# Swapping residues in a minibinder for a Paenibacillus nuclear transport factor 2 family protein

Target sequence: MVDVQLFLRRYNEVWNEPDAERRRRRIAELWTEEGAHYMETNAFVGHVAIEDRIRSTYERYVGTGEYIFEIDSSFNYHHDAVRLRWFMVPQSGGNVVAAGTVFILLDQYGRIQTDYQFSDAI

Starting binder: SRRYDARAARRTMYRLGLRALRFARRNGDDDLERRTLRALEQGDSFAIFDLAHDADAEERRQR

Modelled complex:
């Protein structure tokens, strides 16, 4: 049985991870070797592409000290699929500046085969 | 669930998108204009924020 709350905590943490080696290790633990991270206009397949994507976003918004990514405590899980909401929030305080949804398909070992990132209206 | 002032956050989102759109039009950047209009139409908050962030940074570097 997959511990979905632990999985989601680890998934959220990787987007905020400052250390490049820990980030790579976490990505390899979270996604299958052929795992795919999809955005509306882009696809990132395999650990190297996924790491480049996550590192780029980290450096742009989190590593500056300006923002952090959080996930909603509420989520849906059934049939190896997870749906959750995410938020980008200022570290200094204030309102959410971006929000969206992630839909995640897990394998039988609880690793990500495919995740689809949607950006929504707040 | 997370608590935030959704109405204020949405107003800020649309304000940012309109600012990015004005920047694109001033610079004759048709691609940026198309992407910004699409993001506003869809209510795509991260795309709007991302486009506005780039536009603000570039505006500081230019005129």
């Amino acid at each position: 049985m997959v511990d979905v709350q632990l999985f989601l905590r680890r998934y959220n943490e990787v987007w905020n991870e400052p250390d490049a080696e820990r980030r790579r290790r976490r990505i390899a633990e979270l996604w299958t070797e052929e795992g795919a991270h999809y955005m509306e206009t882009n696809a990132f397949v395999g650990h190297v592409a996924i790491e480049d994507r996550i590192r780029s976003t980290y450096e742009r918004y989190v590593g500056t000290g300006e923002y952090i990514f959080e996930i909603d405590s509420s989520f849906n899980y059934h049939h190896d699929a997870v749906r959750l909401r995410w938020f980008m929030v200022p570290q200094s305080g204030g309102n959410v500046v971006a929000a969206g949804t992630v839909f995640i398909l897990l394998d039988q070992y609880g690793r990500i085969q495919t995740d689809y990132q949607f950006s929504d209206a707040i | 669930s997370r608590r935030y002032d959704a109405r204020a956050a949405r107003r800020t989102m649309y304000r940012l998108g309109l600012r990015a759109l004005r920047f694109a039009r001033r610079n004759g950047d048709d691609d940026l204009e198309r992407r910004t209009l699409r993001a506003l139409e869809q209510g795509d908050s991260f795309a709007i924020f991302d486009l506005a962030h780039d536009a603000d940074a570039e505006e500081r570097r230019q005129r």

All structures and binding changes here are computer predictions, not laboratory measurements.

## Step 1: R to H at position 2, R to M at position 38, S to T at position 45

Problem: How do these swaps in the binder's opening loop, second helix and third helix affect it?

Solution: It is predicted to bind far worse, with no reliable pose. R2 originally forms a salt bridge with target E70, R38 grazes target E40, and S45 nestles against target A98 and I122. Threonine's extra methyl may crowd that spot, but no swap is isolated. The starting binder remains the parent sequence.

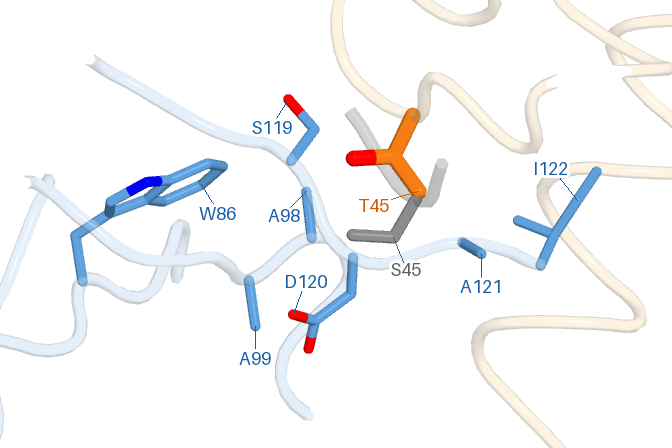
S to T at position 45 near target A98, S119, D120 and I122, with the old side chain gray, the new one orange and target residues blue. Each close-up shows one of several predicted models, with close polar atoms joined by dashes; the discussion ignores those that don't recur across predictions.

## Step 2: D to G at position 5, R to L at position 38

Problem: What follows from removing these charges from the opening loop and second helix?

Solution: Predicted affinity is much lower, and the placement becomes uncertain. In the parent sequence, D5 hydrogen-bonds to target N95 through its backbone. Glycine keeps that backbone but may loosen the loop; leucine could also contribute. Both swaps are dropped.

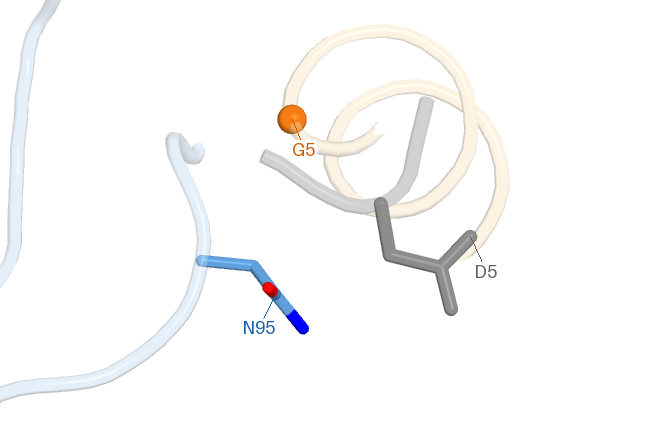
D to G at position 5, with target N95.

## Step 3: R to M at position 2, Y to M at position 4

Problem: How does the opening loop fare with two methionines?

Solution: Predicted binding is weaker. Both methionines lie against target F87, but position 2 gives up its salt bridge to target E70 and its contact with V89, while position 4 loses target V96 and I122. The loop seems to cover less surface, and the parent sequence stands.

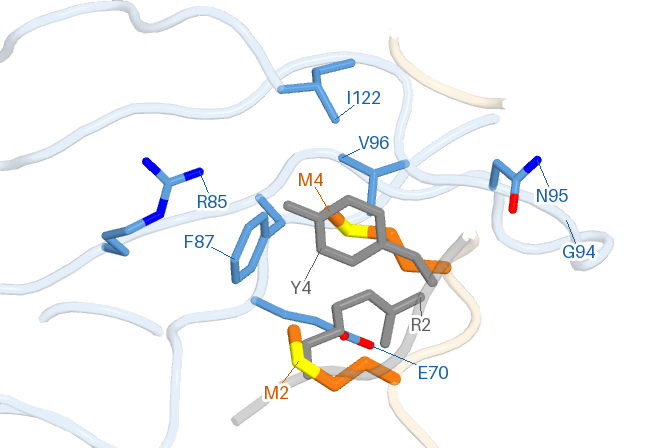
The methionine swaps at positions 2 and 4, with target E70, F87, V96 and I122.

## Step 4: F to M at position 46

Problem: What happens when a flexible chain replaces this ring in the third helix?

Solution: The predicted effect is positive. M46 retains the ring's contacts with target Y61, W86, M88 and A98 and also reaches F69. Methionine may mould itself better to this hydrophobic pocket, outweighing losses elsewhere, such as binder H53's contact with target Y61. This becomes the parent sequence.

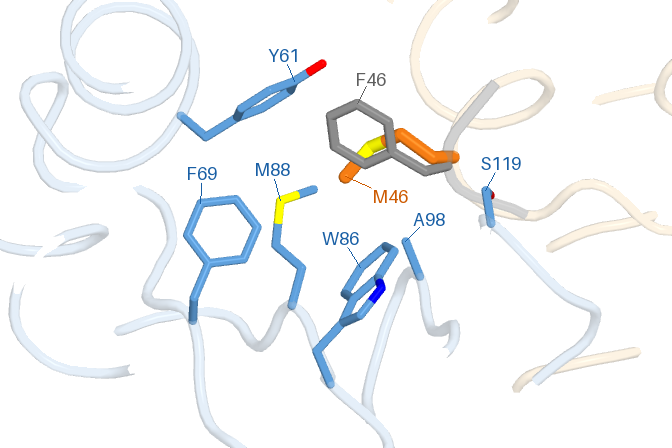
F to M at position 46 among target Y61, F69, W86, M88 and A98.

## Step 5: Y to M at position 4, M to Q at position 46, F to Y at position 49

Problem: What comes of changing the opening loop while making the third helix more polar?

Solution: Predicted binding is far weaker, without a dependable pose. Binder M46 and F49 both rest against target Y61 and M88, where burying an amide or hydroxyl could be costly. Removing the Y4 ring from target F87 and V96 may matter too. None is kept.

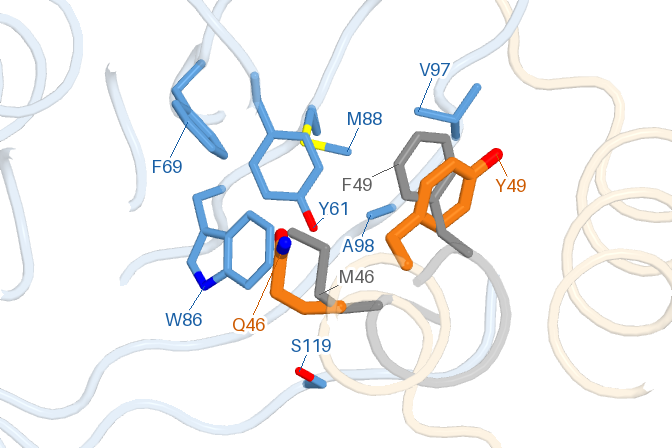
M to Q at position 46 and F to Y at position 49, near target Y61, W86 and M88.

## Step 6: R to P at position 2, R to N at position 3, S to A at position 45

Problem: How does the binder respond to smaller residues in its opening loop and third helix?

Solution: It is predicted to bind better. P2 trades the salt bridge with target E70 for packing across F87, V89 and V96. N3 makes a backbone-to-backbone hydrogen bond with target V96, where R3 had no lasting contact. A45 still touches target A98 and I122 but loses serine's hydrogen bonds to A99 and D120.

Proline may stiffen the loop against the target's strands, though the credit cannot be divided. All three swaps enter the parent sequence.

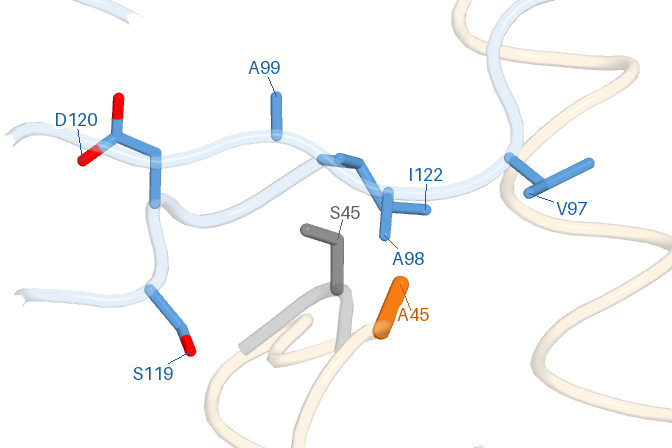
S to A at position 45, with target A98, A99, D120 and I122.

## Step 7: Y to F at position 4, G to A at position 43, A to L at position 45

Problem: What does greater hydrophobicity do in two loops and the third helix?

Solution: Predicted affinity falls sharply, and no trustworthy pose emerges. Leucine may be too large for A45's place against target A98 and I122. However, Y4 also loses its hydroxyl, and alanine alters G43, whose backbone bonds to target I122. The swaps are discarded.

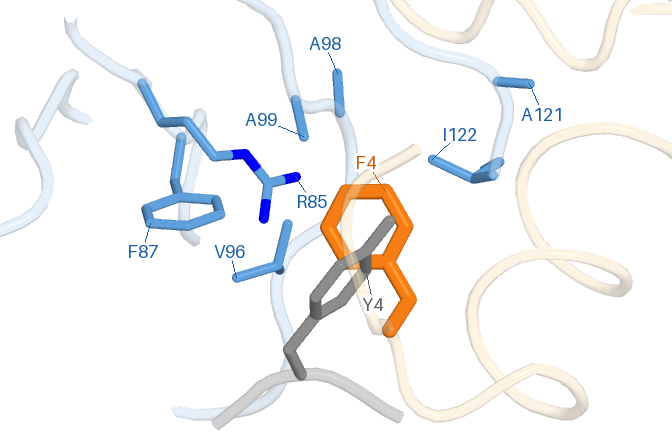
Y to F at position 4, laid onto the parent sequence's pose near target F87, V96 and I122.

## Step 8: R to L at position 38, D to R at position 54

Problem: What results from neutralizing a charge in the second helix and reversing one in the third?

Solution: The predicted effect is strongly negative, leaving the pose unresolved. Binder D54 forms a salt bridge with target R60, so arginine probably turns attraction into repulsion. Leucine's share is unknown, and neither swap stays.

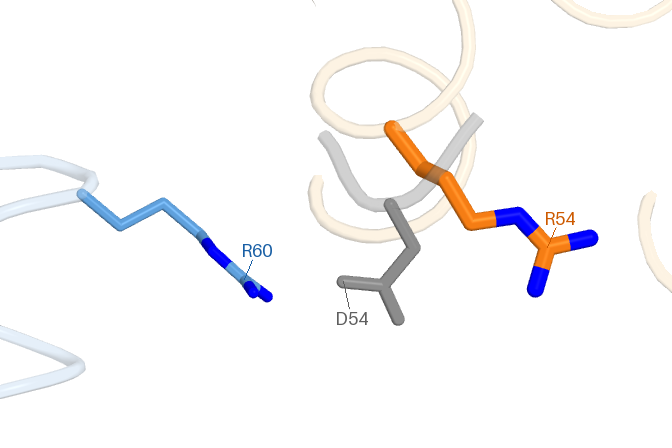
D to R at position 54, with target R60.

## Step 9: F to H at position 49, D to E at position 50

Problem: Are these neighbors in the third helix interchangeable with similar residues?

Solution: The variant is predicted to bind much worse. H49 still meets target Y67, M88 and V97 but loses Y61. E50 keeps its backbone hydrogen bond to target Y61, yet loses the side-chain bond and the salt bridge to R60. The fit appears to depend on precise geometry, and the parent sequence is retained.

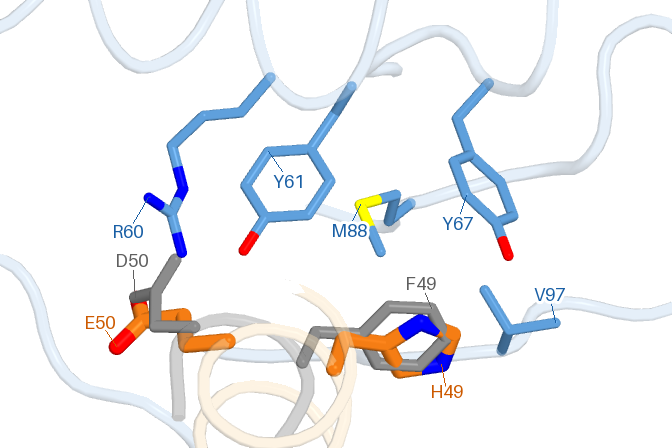
F to H at position 49 and D to E at position 50, with target R60, Y61, Y67, M88 and V97.

## Step 10: D to E at position 44

Problem: Does an extra methylene matter just before the third helix?

Solution: Predicted binding is much weaker. E44 loses aspartate's hydrogen bond to target S119 while staying near the like-charged target E40. Binder Y4 also loses target F87. The shorter acid seems better placed to reach the serine, and it stays.

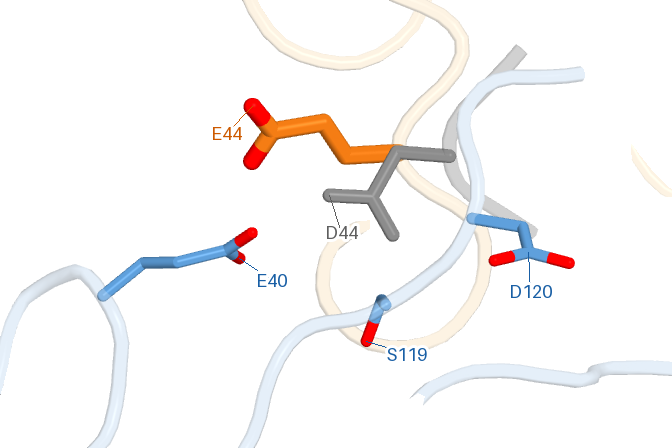
D to E at position 44, with target E40, S119 and D120.

## Step 11: N to R at position 3, H to F at position 53

Problem: What happens with arginine back in the opening loop and phenylalanine in the third helix?

Solution: Predicted affinity is far lower, with no credible pose. In the parent sequence, N3's backbone pairs with target V96 and H53 leans on target R60. Either contact could be disturbed, so the cause remains open. Both swaps are rejected.

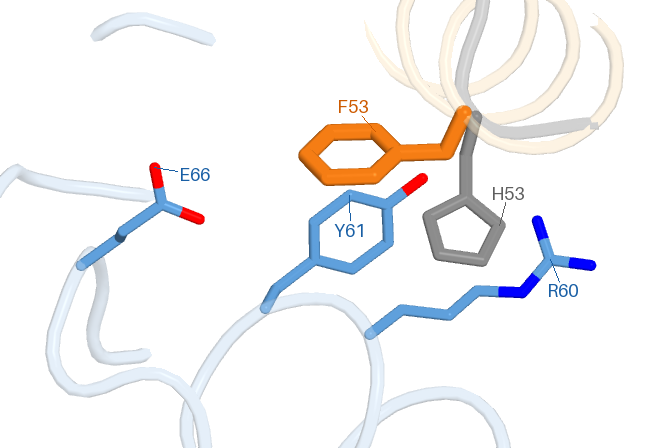
H to F at position 53, laid onto the parent sequence's pose near target R60, Y61 and E66.

## Step 12: A to M at position 45

Problem: How does a longer side chain fare here in the third helix?

Solution: This swap alone has a large negative predicted effect, and the binder finds no convincing pose. A45 sits against target A98 and I122, apparently with little room to spare. Crowding would also fit the earlier threonine and leucine variants. Alanine remains.

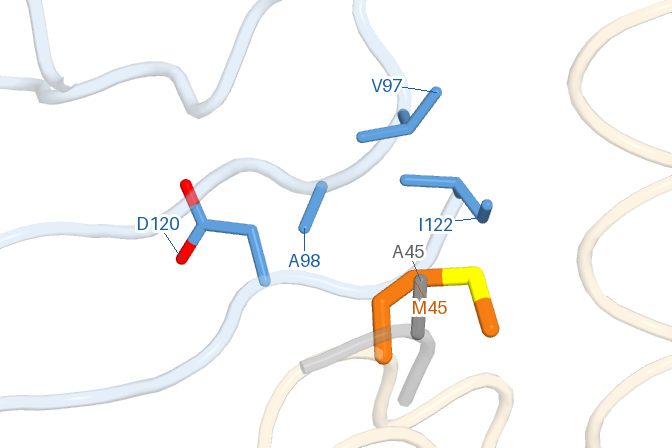
A to M at position 45, laid onto the parent sequence's pose near target A98 and I122.

## Step 13: S to M at position 1, G to K at position 43

Problem: What do longer residues do at the binder's first position and in the loop before its third helix?

Solution: Predicted affinity is higher. K43 preserves glycine's backbone bond to target I122 and adds packing against A121 and I122, plausibly through its long hydrocarbon stem. M1 only brushes target D72, where serine had no stable contact. Lysine looks the likelier contributor, but is not tested alone. Both join the parent sequence.

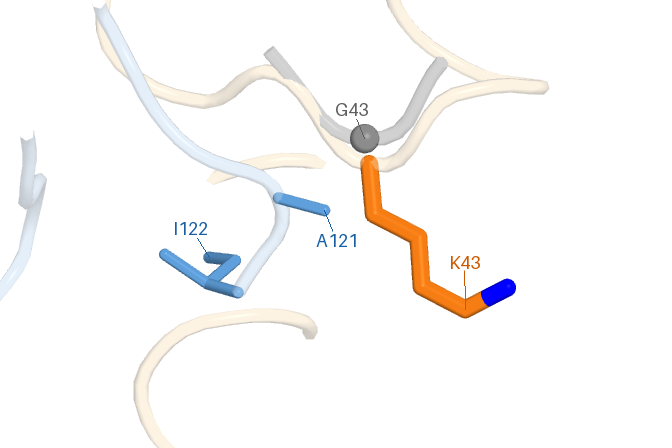
G to K at position 43, with target A121 and I122.

## Step 14: H to K at position 53

Problem: What is the effect of lysine at this third-helix position?

Solution: The binder is predicted to bind far worse, and its placement is unreliable. H53 rests against target R60. Lysine's positive charge may repel that arginine, or the compact ring may simply fit better. Histidine is kept.

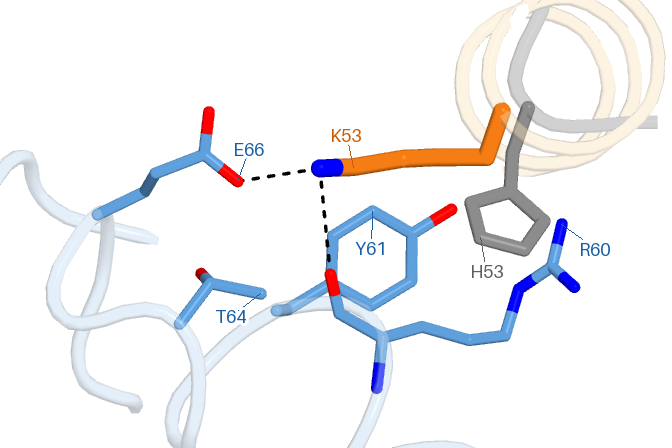
H to K at position 53, with target R60, Y61, T64 and E66.

## Step 15: M to L at position 1, Y to K at position 4, R to Q at position 10

Problem: How do these swaps in the opening loop and first helix play out?

Solution: Predicted binding weakens greatly, and the pose shifts. K4 merely skims target N95, abandoning tyrosine's contacts with F87, V96, A99 and I122. Q10 still touches target I122 but loses arginine's hydrogen bond to its backbone, and L1 makes no persistent contact. New contacts with target E40 and T41 apparently cannot compensate. The parent sequence is unchanged.

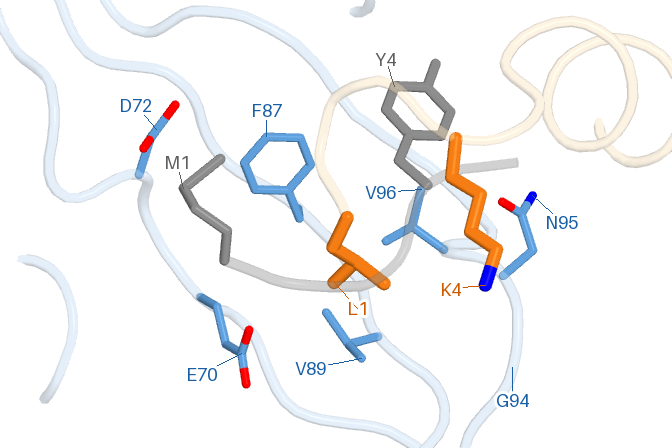
Y to K at position 4 and M to L at position 1, near target D72, F87, N95 and V96.

## Step 16: R to E at position 26, H to K at position 53

Problem: What happens when lysine at position 53 comes with a charge reversal in the first helix?

Solution: The predicted effect is again strongly negative, with no secure pose. R26 has no regular target contact, and lysine in place of H53, beside target R60, could explain the result by itself. Neither swap is adopted.

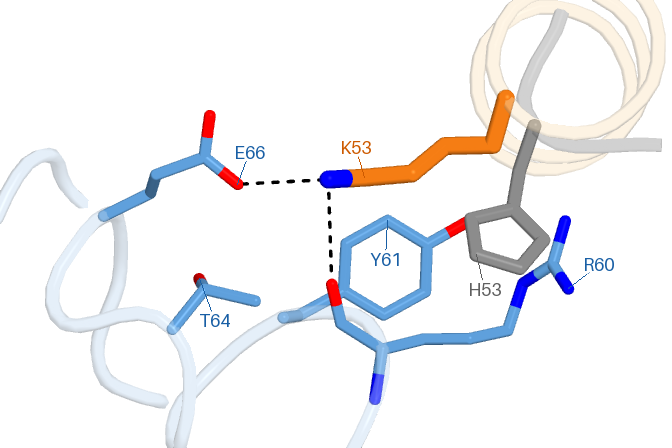
H to K at position 53 beside target R60 and Y61.

## Step 17: P to V at position 2, Y to F at position 4, F to T at position 49

Problem: How does the binder fare with these swaps in its opening loop and third helix?

Solution: Predicted affinity is much lower, and the pose is indeterminate. Threonine probably cannot fill F49's space among target Y61, Y67, M88 and V97. The other swaps alter residues lying on target F87 and V96, so they may share responsibility. All are set aside.

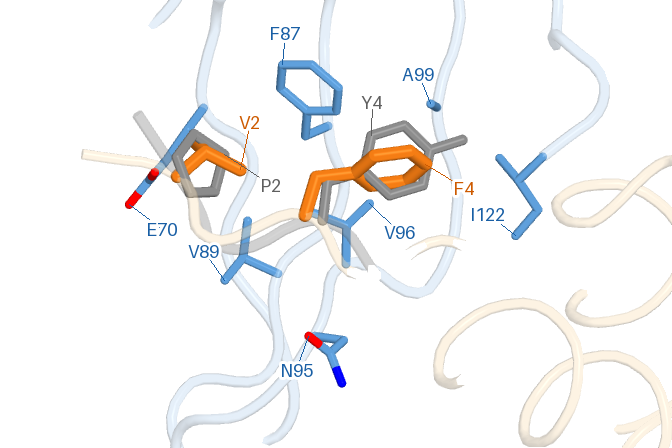
Y to F at position 4 and P to V at position 2, near target F87, V89 and V96.

## What the predictions favor for this target

The best design comes from step 13 and carries M1, P2, N3, K43, A45 and M46. It is predicted to bind far better than the starting binder, with a confidently modelled interface.

Final binder: MPNYDARAARRTMYRLGLRALRFARRNGDDDLERRTLRALEQKDAMAIFDLAHDADAEERRQR

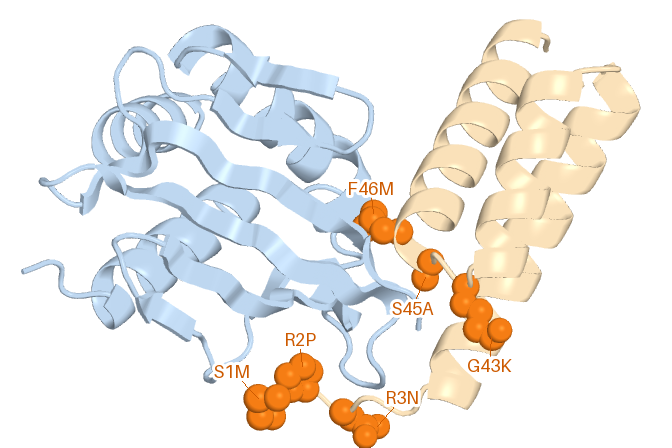
The final complex, with the target pale blue, the binder pale orange and side chains that differ from the start as orange spheres.

The predictions favor hydrophobic packing from the binder's third helix: flexible methionine at position 46 against target W86 and M88, phenylalanine at 49 against target Y61 and Y67, and a small residue at 45 against target A98. Around this core, binder D44 bonds to target S119, while D50, H53 and D54 meet target R60.

In the opening loop, binder P2 and Y4 cover target F87 and V96, with N3 pairing through its backbone. Binder R10, M13 and K43 gather around target I122. These preferences are less certain, because the positions change only in combination or go untested.

The clearest things to avoid, each tested alone, are methionine's bulk at position 45, the longer acid at 44 and lysine at 53. Combined swaps also argue against polar residues at 46 and 49, positive charge at 54 and replacing tyrosine at 4.